Our target was the molybdopterin synthase sulfur carrier subunit from Herpetosiphon: MIISIRLFAGLREALNQSSLNLDVAETATVGTALAQLAELHPKLPLTGLAYAINRQYVTLEATLQPNDELALIPPVSGG

We started from this antibody Fv: VH: EVTLKESGPALVKPTQTLTLTCTFSGFPLWTIPVRVGWIRQPPGKALEWLANIYYDDSKYYNPSLKNRLTISKDTSKNQVVLTMTNMDPVDTATYYCARRKGAGRGVWGQGTMVTVSS VL: DIQMTQSPSSLSASVGDRVTITCLASEDISSGLAWYQQKPGKAPKLLIYAASDLQSGVPSRFSGSGSGTDYTLTISSLQPEDFATYYCQQYRNLPYTFGGGTKVEIK

Modelled complex:
């Protein structure tokens, strides 16, 4: 199934794009999507992120559905 | 050091179900990001990807074979198991398991030859 | 499915030669490409991942380059242990697919 990944801040700059599509398993979680993304882009800084599916915050264990939008949200420094 | 070893029958009759086991040593299997896959190579032919399983139990199958394949893991035994139903002589190949942990940590087993013949 | 066209299918070379192998994807794979070395009777060994990143323990004479659909494996100075068959593999889109291989033989 295809999902859309939204990239922000340093992630967007690292790939010079605001989004990309990823073909994932029908049982895939956010964690597996990140594992696939790390295999494709080994230098991408994927640690310490917050995650949202369709603008709702989720954990790595959340399951993905076809055409979901997964946002990868880097931490905001400071307080 | 990381090692993988495939095990299973060397000879299978047509229509039977093949069960292959990949056993890992030298590391904890299910650290993030870890995936294990199965790949086959018919004699003298190109490699063909079969299936992957990730640490979170996400499973990926080659669509041309997905109705015949089941991949599973047993964390306590450090094993990954592939089952392939309705074997045919064209499925004769060397079967490999392979592990990738993050970028660049790819390791393959030595392979096991499976012959499908009456 | 993404087709991987690998060329040449075979080549003959001498120790010390510079060897170049190419891999053409039927659509953009955005550097989701690996190179493998396989010797007779042995499992494939990962050399290069993400098109250009060298796997740990692989000699620096191996290098990968390319982007989009066009990718290249280069051996800068061929050694006796480098006579093998080389495969590219894309892992950008399912199903993951391999090239047909390039057999590098001693001249």
């Amino acid at each position: 199934m295809i999902i859309s990944i939204r990239l922000f801040a340093g992630l967007r700059e690292a790939l010079n794009q605001s989004s990309l599509n990823l073909d994932v398993a029908e049982t895939a979680t956010v964690g597996t999507a990140l594992a696939q993304l790390a295999e494709l882009h080994p230098k991408l800084p994927l640690t310490g992120l917050a995650y949202a599916i369709n603008r709702q915050y989720v954990t790595l264990e959340a399951t993905l559905q076809p055409n979901d939008e997964l946002a990868l949200i880097p931490p905001v420094s400071g307080g | 050091e990381v090692t993988l070893k495939e095990s299973g029958p060397a000879l299978v009759k047509p229509t039977q179900t093949l069960t292959l086991t990949c056993t890992f040593s030298g590391f904890p299997l299910w650290t993030i990001p870890v995936r294990v896959g199965w790949i086959r190579q018919p004699p003298g032919k190109a490699l063909e990807w079969l299936a992957n399983i990730y640490y979170d139990d996400s499973k990926y199958y080659n669509p041309s074979l997905k109705n015949r394949l089941t991949i599973s893991k047993d964390t306590s035994k450090n094993q990954v198991v592939l089952t392939m139903t309705n074997m045919d002589p064209v499925d004769t190949a060397t079967y490999y398991c392979a592990r990738r942990k993050g970028a660049g940590r790819g390791v393959w087993g030595q392979g096991t030859m499976v012959t499908v013949s009456s | 499915d993404i087709q991987m066209t690998q060329s040449p299918s075979s080549l003959s070379a001498s120790v010390g030669d510079r060897v170049t192998i190419t891999c053409l994807a039927s659509e953009d794979i955005s550097s989701g490409l690996a190179w493998y070395q396989q010797k007779p009777g042995k499992a494939p060994k990962l050399l290069i991942y993400a098109a250009s990143d060298l796997q740990s323990g692989v000699p620096s004479r191996f290098s990968g380059s390319g982007s989009g659909t066009d990718y290249t494996l280069t051996i800068s100075s061929l050694q006796p242990e480098d006579f093998a068959t080389y495969y590219c593999q894309q892992y950008r889109n399912l199903p993951y697919t391999f090239g047909g291989g390039t057999k590098v033989e001693i001249k």

All structures and outcomes here were computed, with each mutation judged from a predicted interface rather than an experiment. H: and L: mark the heavy and light chains, each numbered sequentially, and unprefixed residues belong to the target.

The antibody sat across a target helix. In CDR-H2, H:Y54, H:D56, H:S58 and H:Y60 gathered around T32, near the helix's beginning. Farther along, E39 formed a salt bridge with H:R35. Light-chain residues met P42 and K43 beyond the helix, while CDR-L3 reached a strand at N21 and D23. Each mutant was made from the best design so far, which I'll call the parent.

## H:Y54H + L:L94K

We began with a pair of mutations. H:Y54 lay against T32 and A35 and hydrogen-bonded to E39, while L:L94, in CDR-L3, rested on D23. The mutant was a far poorer predicted binder. No reliable pose emerged, and neither mutation could be blamed separately.

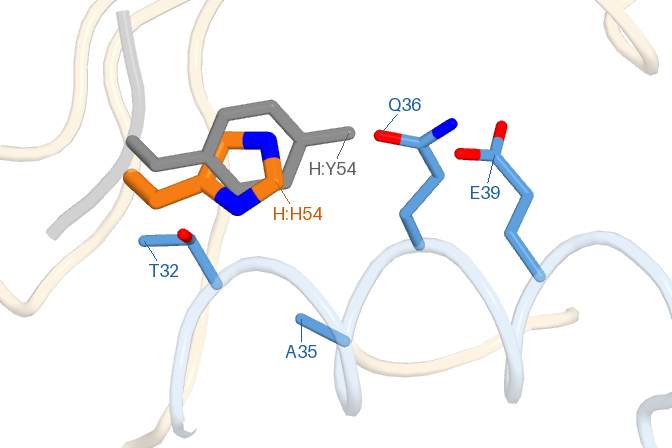
H:Y54H is shown with the old side chain gray, the new one orange, and target residues T32, A35, Q36 and E39 blue. Here and below, any dashes link polar atoms that lie close in one sampled model; only those that persist from model to model count as bonds in the text.

## H:Y55N

Next door in CDR-H2, asparagine replaced a tyrosine that only grazed G31 and T32. The modelled interface deteriorated sharply, leaving the antibody's placement uncertain. Such light contacts did not explain so large a loss.

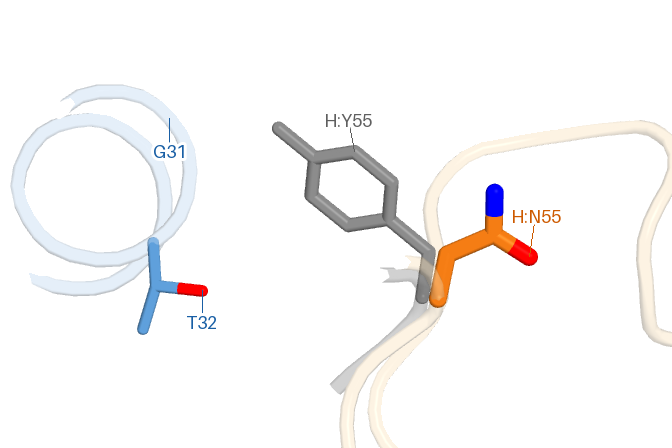
H:Y55N is overlaid on the parent's pose beside target G31 and T32.

## H:Y55V

The same tyrosine then became valine, small and nonpolar. This was expected to reduce affinity, though less severely than asparagine. Again, there was no trustworthy pose to inspect.

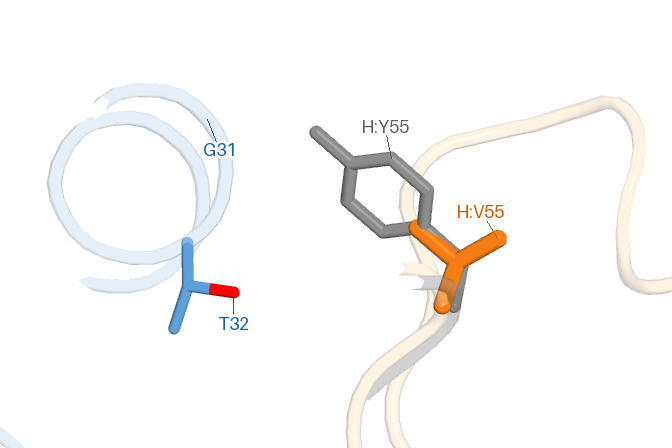
H:Y55V is overlaid on the parent's pose near target G31 and T32.

## H:Y55S

What about serine at that spot beside G31 and T32? Predicted binding was much poorer, and the pose was unresolved. Since valine cost less than either polar replacement, hydrophobic bulk may have mattered here, perhaps by supporting the loop.

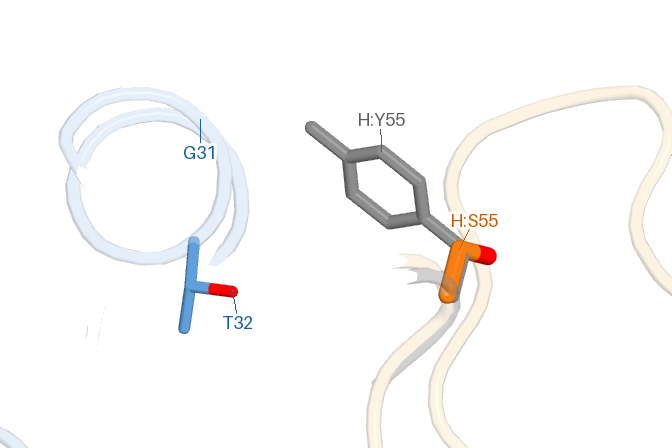
H:Y55S is placed on the parent's pose with target G31 and T32.

## H:S58D + H:Y60S

H:S58 hydrogen-bonded to T32. H:Y60 spread over V24, A25, T32 and Q36, with hydrogen bonds to Q36 and the A25 backbone. Replacing them together was expected to reduce affinity greatly, and gave no dependable pose. The lost ring, the added charge or both could have been responsible.

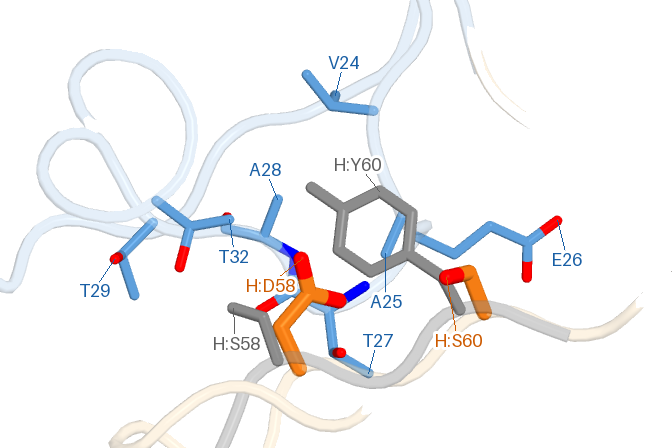
H:S58D + H:Y60S is overlaid on the parent's pose beside target V24 through T29 and T32.

## H:K59P

Between those positions, proline replaced a lysine that brushed A25 and T27. The mutant was a much poorer predicted binder and could not be placed reliably. Proline restricts the backbone and lacks an amide hydrogen, so it may have disturbed this stretch of CDR-H2.

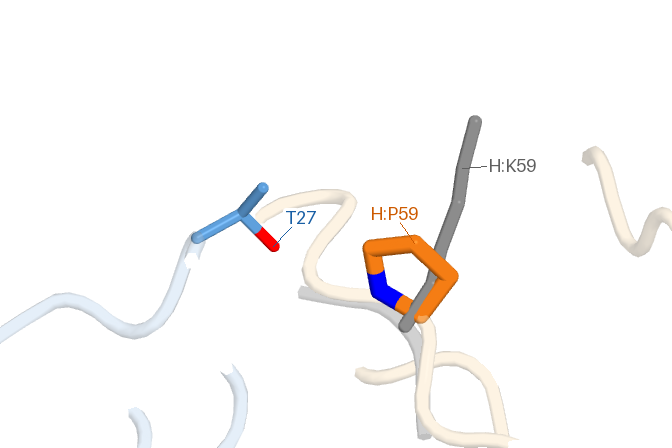
H:K59P is laid onto the parent's pose beside target T27.

## H:S58A

Here alanine removed the hydroxyl that hydrogen-bonded to T32. The modelled interface improved, and this mutant became the parent. Alanine still touched T32, and the H:K59 backbone gained a hydrogen bond to T27, although H:Y60 lost its bond to A25. A small nonpolar side chain perhaps let the loop settle more favorably.

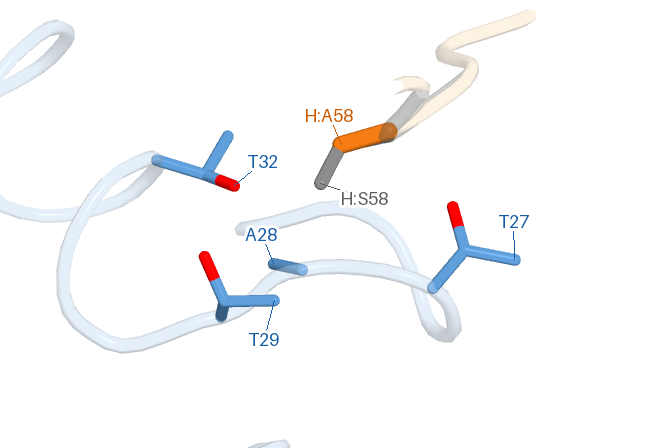
H:S58A is shown with target T27, A28, T29 and T32.

## H:A58D

That new alanine, resting on T32, was changed to aspartate. The modelled interface deteriorated badly, with no credible pose remaining. Aspartate was thus unfavorable even with H:Y60 intact, probably because this spot could not accommodate its size or charge.

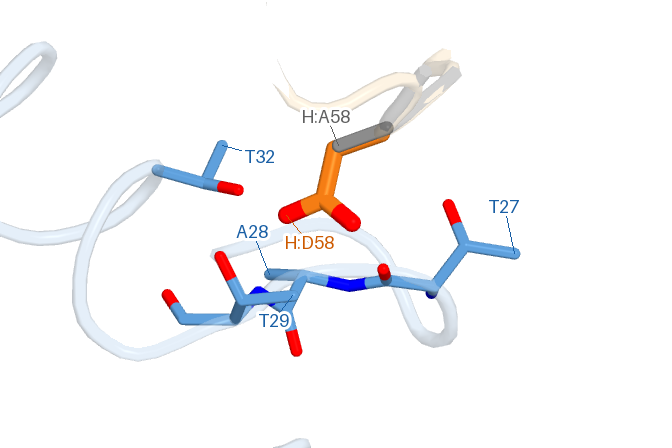
H:A58D is overlaid on the parent's pose near target T27, A28, T29 and T32.

## L:Y49D

In the light-chain framework, aspartate replaced a tyrosine lying against P42. This was expected to reduce affinity sharply. Aspartate hardly reached P42, and hydrogen bonds to T27 and the backbones of T32 and E39 disappeared, though the bond to A25 returned. Aromatic rings pack well against proline, and losing that support may have shifted the whole antibody.

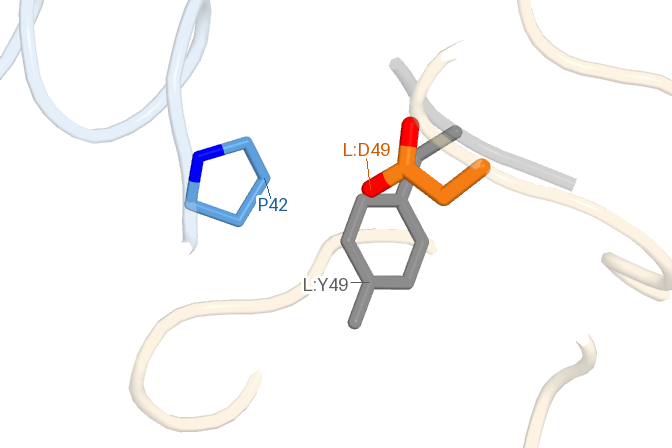
L:Y49D is shown beside target P42.

## L:R92K + L:N93Y

In CDR-L3, L:R92 hydrogen-bonded to the N21 backbone and leaned on L40, while L:N93 skimmed D23. The double mutant was a better predicted binder and became the parent. Lysine preserved arginine's contacts, and tyrosine settled against I2 and D23. That added coverage of the strands plausibly helped, but neither mutation was tested alone.

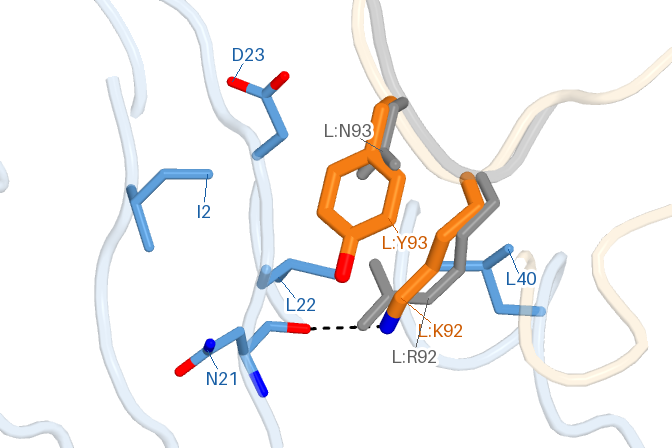
L:R92K + L:N93Y is shown with target I2, N21, L22, D23 and L40.

## H:I32F

In CDR-H1, phenylalanine replaced an isoleucine with no persistent target contact. The mutation was expected to enhance affinity and was carried forward. The ring lay on L34 and A35, suggesting that it reached nonpolar helix surface that isoleucine could not. H:Y54 and H:A103 also gained packing against E39 as H:R100 lost it, and H:A103 formed a backbone-to-backbone hydrogen bond with A38.

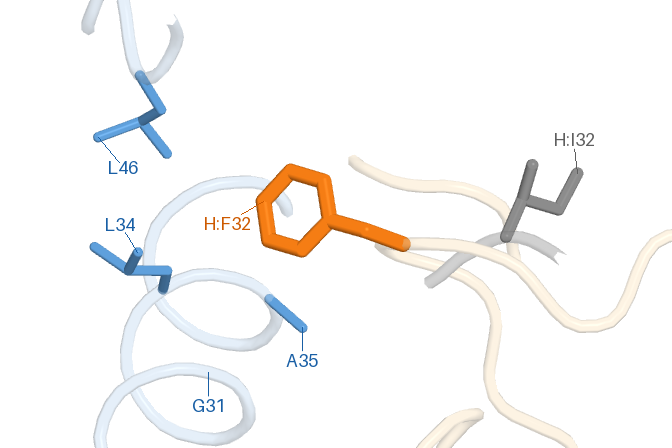
H:I32F is shown with target G31, L34, A35 and L46.

## H:A103G

Besides bonding to A38, this CDR-H3 alanine touched E39 and P42. With glycine, predicted affinity was essentially unchanged, so the parent stayed. The backbone bond survived while the packing vanished, suggesting that the methyl group contributed little.

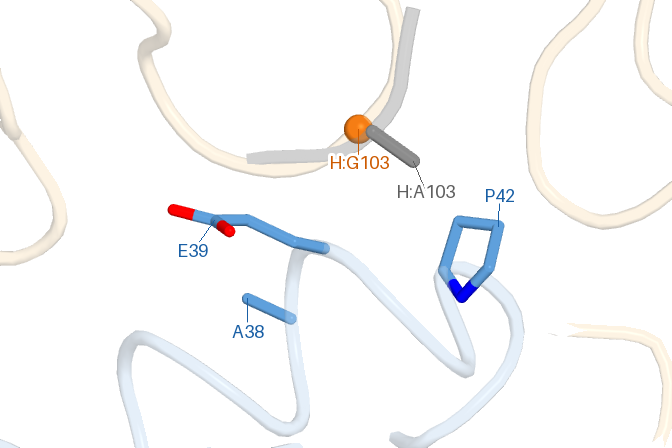
H:A103G is shown beside target A38, E39 and P42.

## H:D56S

Back in CDR-H2, serine replaced an aspartate that hydrogen-bonded to T29 and to T32's side chain and backbone. The modelled interface deteriorated. Serine kept only the bond to the T32 side chain, H:Y54 lost its hold on E39, and H:A103 lost its bond to A38. The longer, branched carboxylate probably anchored the start of the helix as a hydroxyl could not.

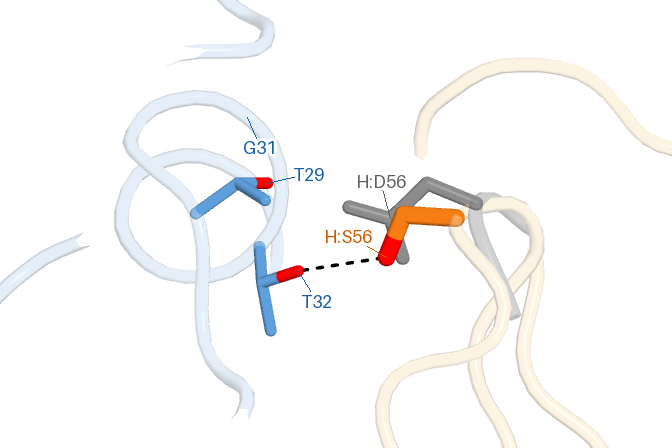
H:D56S is shown with target T29, G31 and T32.

## H:D56G + L:Y91F

The same aspartate became glycine, while phenylalanine replaced a CDR-L3 tyrosine that touched L40 and hydrogen-bonded to the E39 backbone. This mutant was a far poorer predicted binder. Glycine made no lasting contact, and phenylalanine retained only the L40 packing. H:Y54 let go of E39 and H:Y60 of T32, although H:R35 gained packing on E39. Lost hydrogen bonds likely mattered, but each mutation's share was unknown.

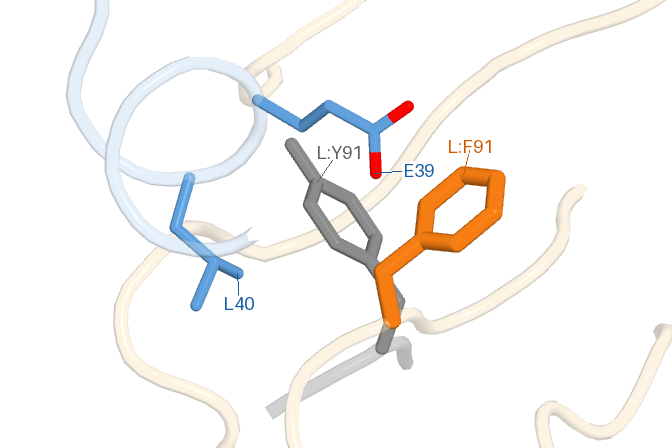
L:Y91F is shown beside target E39 and L40.

## H:Y60H

Histidine offered a smaller ring where tyrosine covered V24, A25, T32 and Q36 and hydrogen-bonded to Q36. The swap was expected to reduce affinity. Histidine held only A25, apparently too small to span strand and helix. New packing by H:R35 on E39 and H:Y54 on Q36 did not compensate.

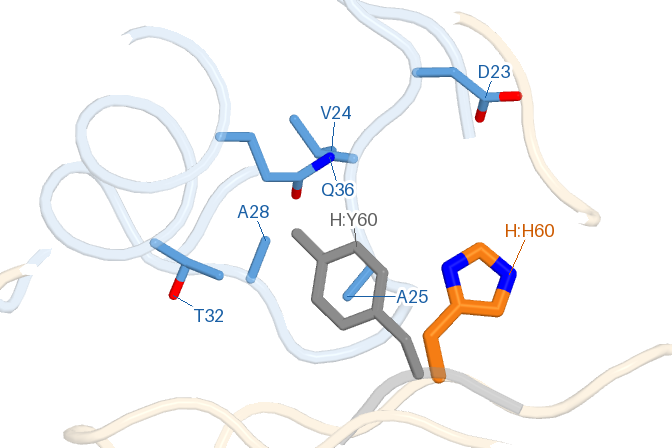
H:Y60H is shown with target D23, V24, A25, A28, T32 and Q36.

## H:A103E

Glutamate brought length and charge to the alanine's position beside A38, E39 and P42. The modelled interface fared about the same, and the parent was retained. Glutamate touched P42 but lost the other contacts, while H:R100 regained packing on E39. This position seemed tolerant.

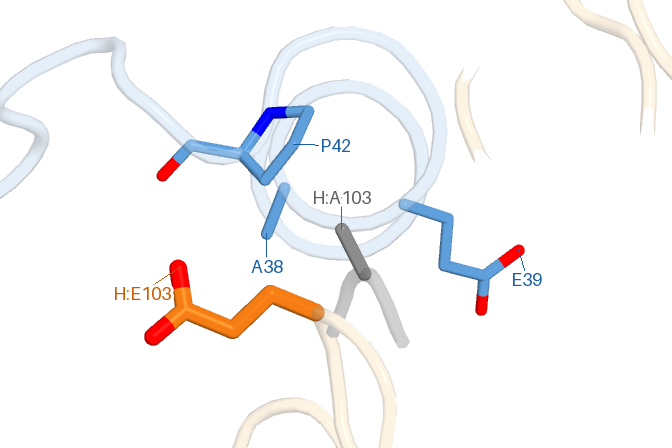
H:A103E is shown near target A38, E39 and P42.

## L:D53S

This CDR-L2 aspartate had formed a salt bridge with K43 in the starting design, but in the parent it merely brushed P42. Serine left predicted affinity about level and was not kept. It brushed P42 too, suggesting that the charge was by then doing little.

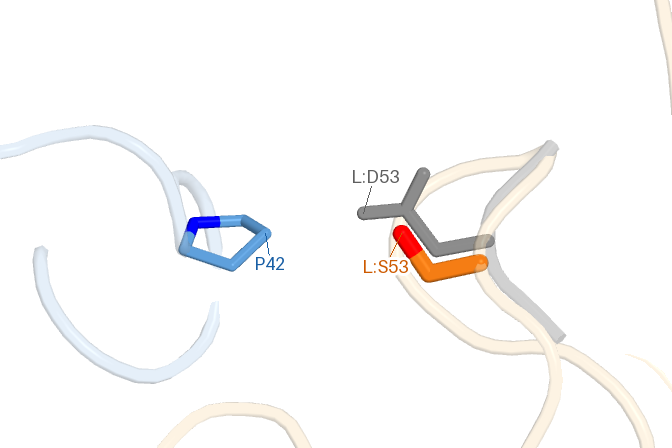
L:D53S is shown beside target P42.

## H:Y60L + L:K92D

Leucine replaced the tyrosine spanning V24, A25, T32 and Q36, and aspartate replaced the lysine bonded to the N21 backbone. The result was a poorer predicted binder. Leucine retained only A25, and aspartate lost the bond and just grazed D23 and L40, though H:Y54 gained packing on Q36. Either shortened side chain, or the charge reversal, might have been responsible.

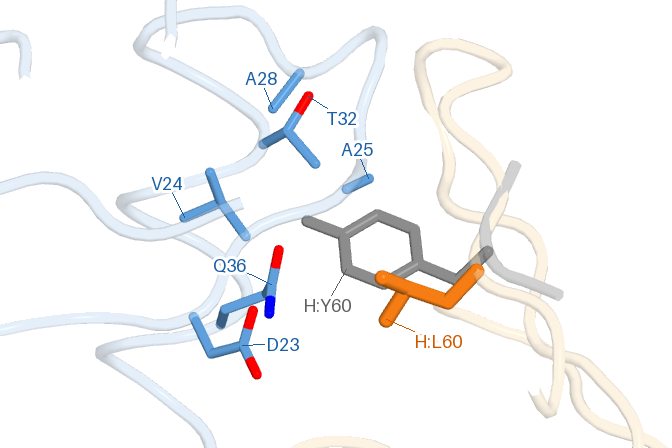
H:Y60L is shown with target D23, V24, A25, A28, T32 and Q36.

## What this target wants

The best design carried H:I32F + H:S58A + L:R92K + L:N93Y and was a far better predicted binder than the starting antibody: VH: EVTLKESGPALVKPTQTLTLTCTFSGFPLWTFPVRVGWIRQPPGKALEWLANIYYDDAKYYNPSLKNRLTISKDTSKNQVVLTMTNMDPVDTATYYCARRKGAGRGVWGQGTMVTVSS VL: DIQMTQSPSSLSASVGDRVTITCLASEDISSGLAWYQQKPGKAPKLLIYAASDLQSGVPSRFSGSGSGTDYTLTISSLQPEDFATYYCQQYKYLPYTFGGGTKVEIK

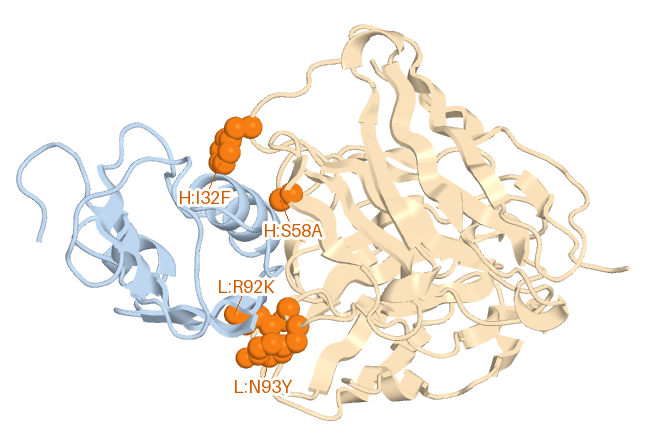
The final complex is shown with the target pale blue, the antibody pale orange, and side chains differing from the start as orange spheres.

So what should you take away? The predictions favored aromatic side chains around the site: H:F32 on L34 and A35, H:Y55 by G31, H:Y60 bridging strand and helix, and L:Y49 on P42. At the start of the helix, they favored the H:D56 carboxylate bonding to T29 and T32, with a small, nonpolar H:A58 alongside.

The best model also held E39 through H:R35, H:Y54 and L:Y91, and the strands through L:K92, L:Y93 and L:L94, although no mutant isolated their contributions. H:A103 and L:D53 tolerated the replacements tried.

The predictions argued against aspartate at H:58 or L:49, proline at H:59, and smaller side chains at H:55, H:56 or H:60. They also cautioned against judging by contacts alone: a tyrosine that scarcely met the target was costly to replace, while a hydrogen-bonding serine was worth giving up.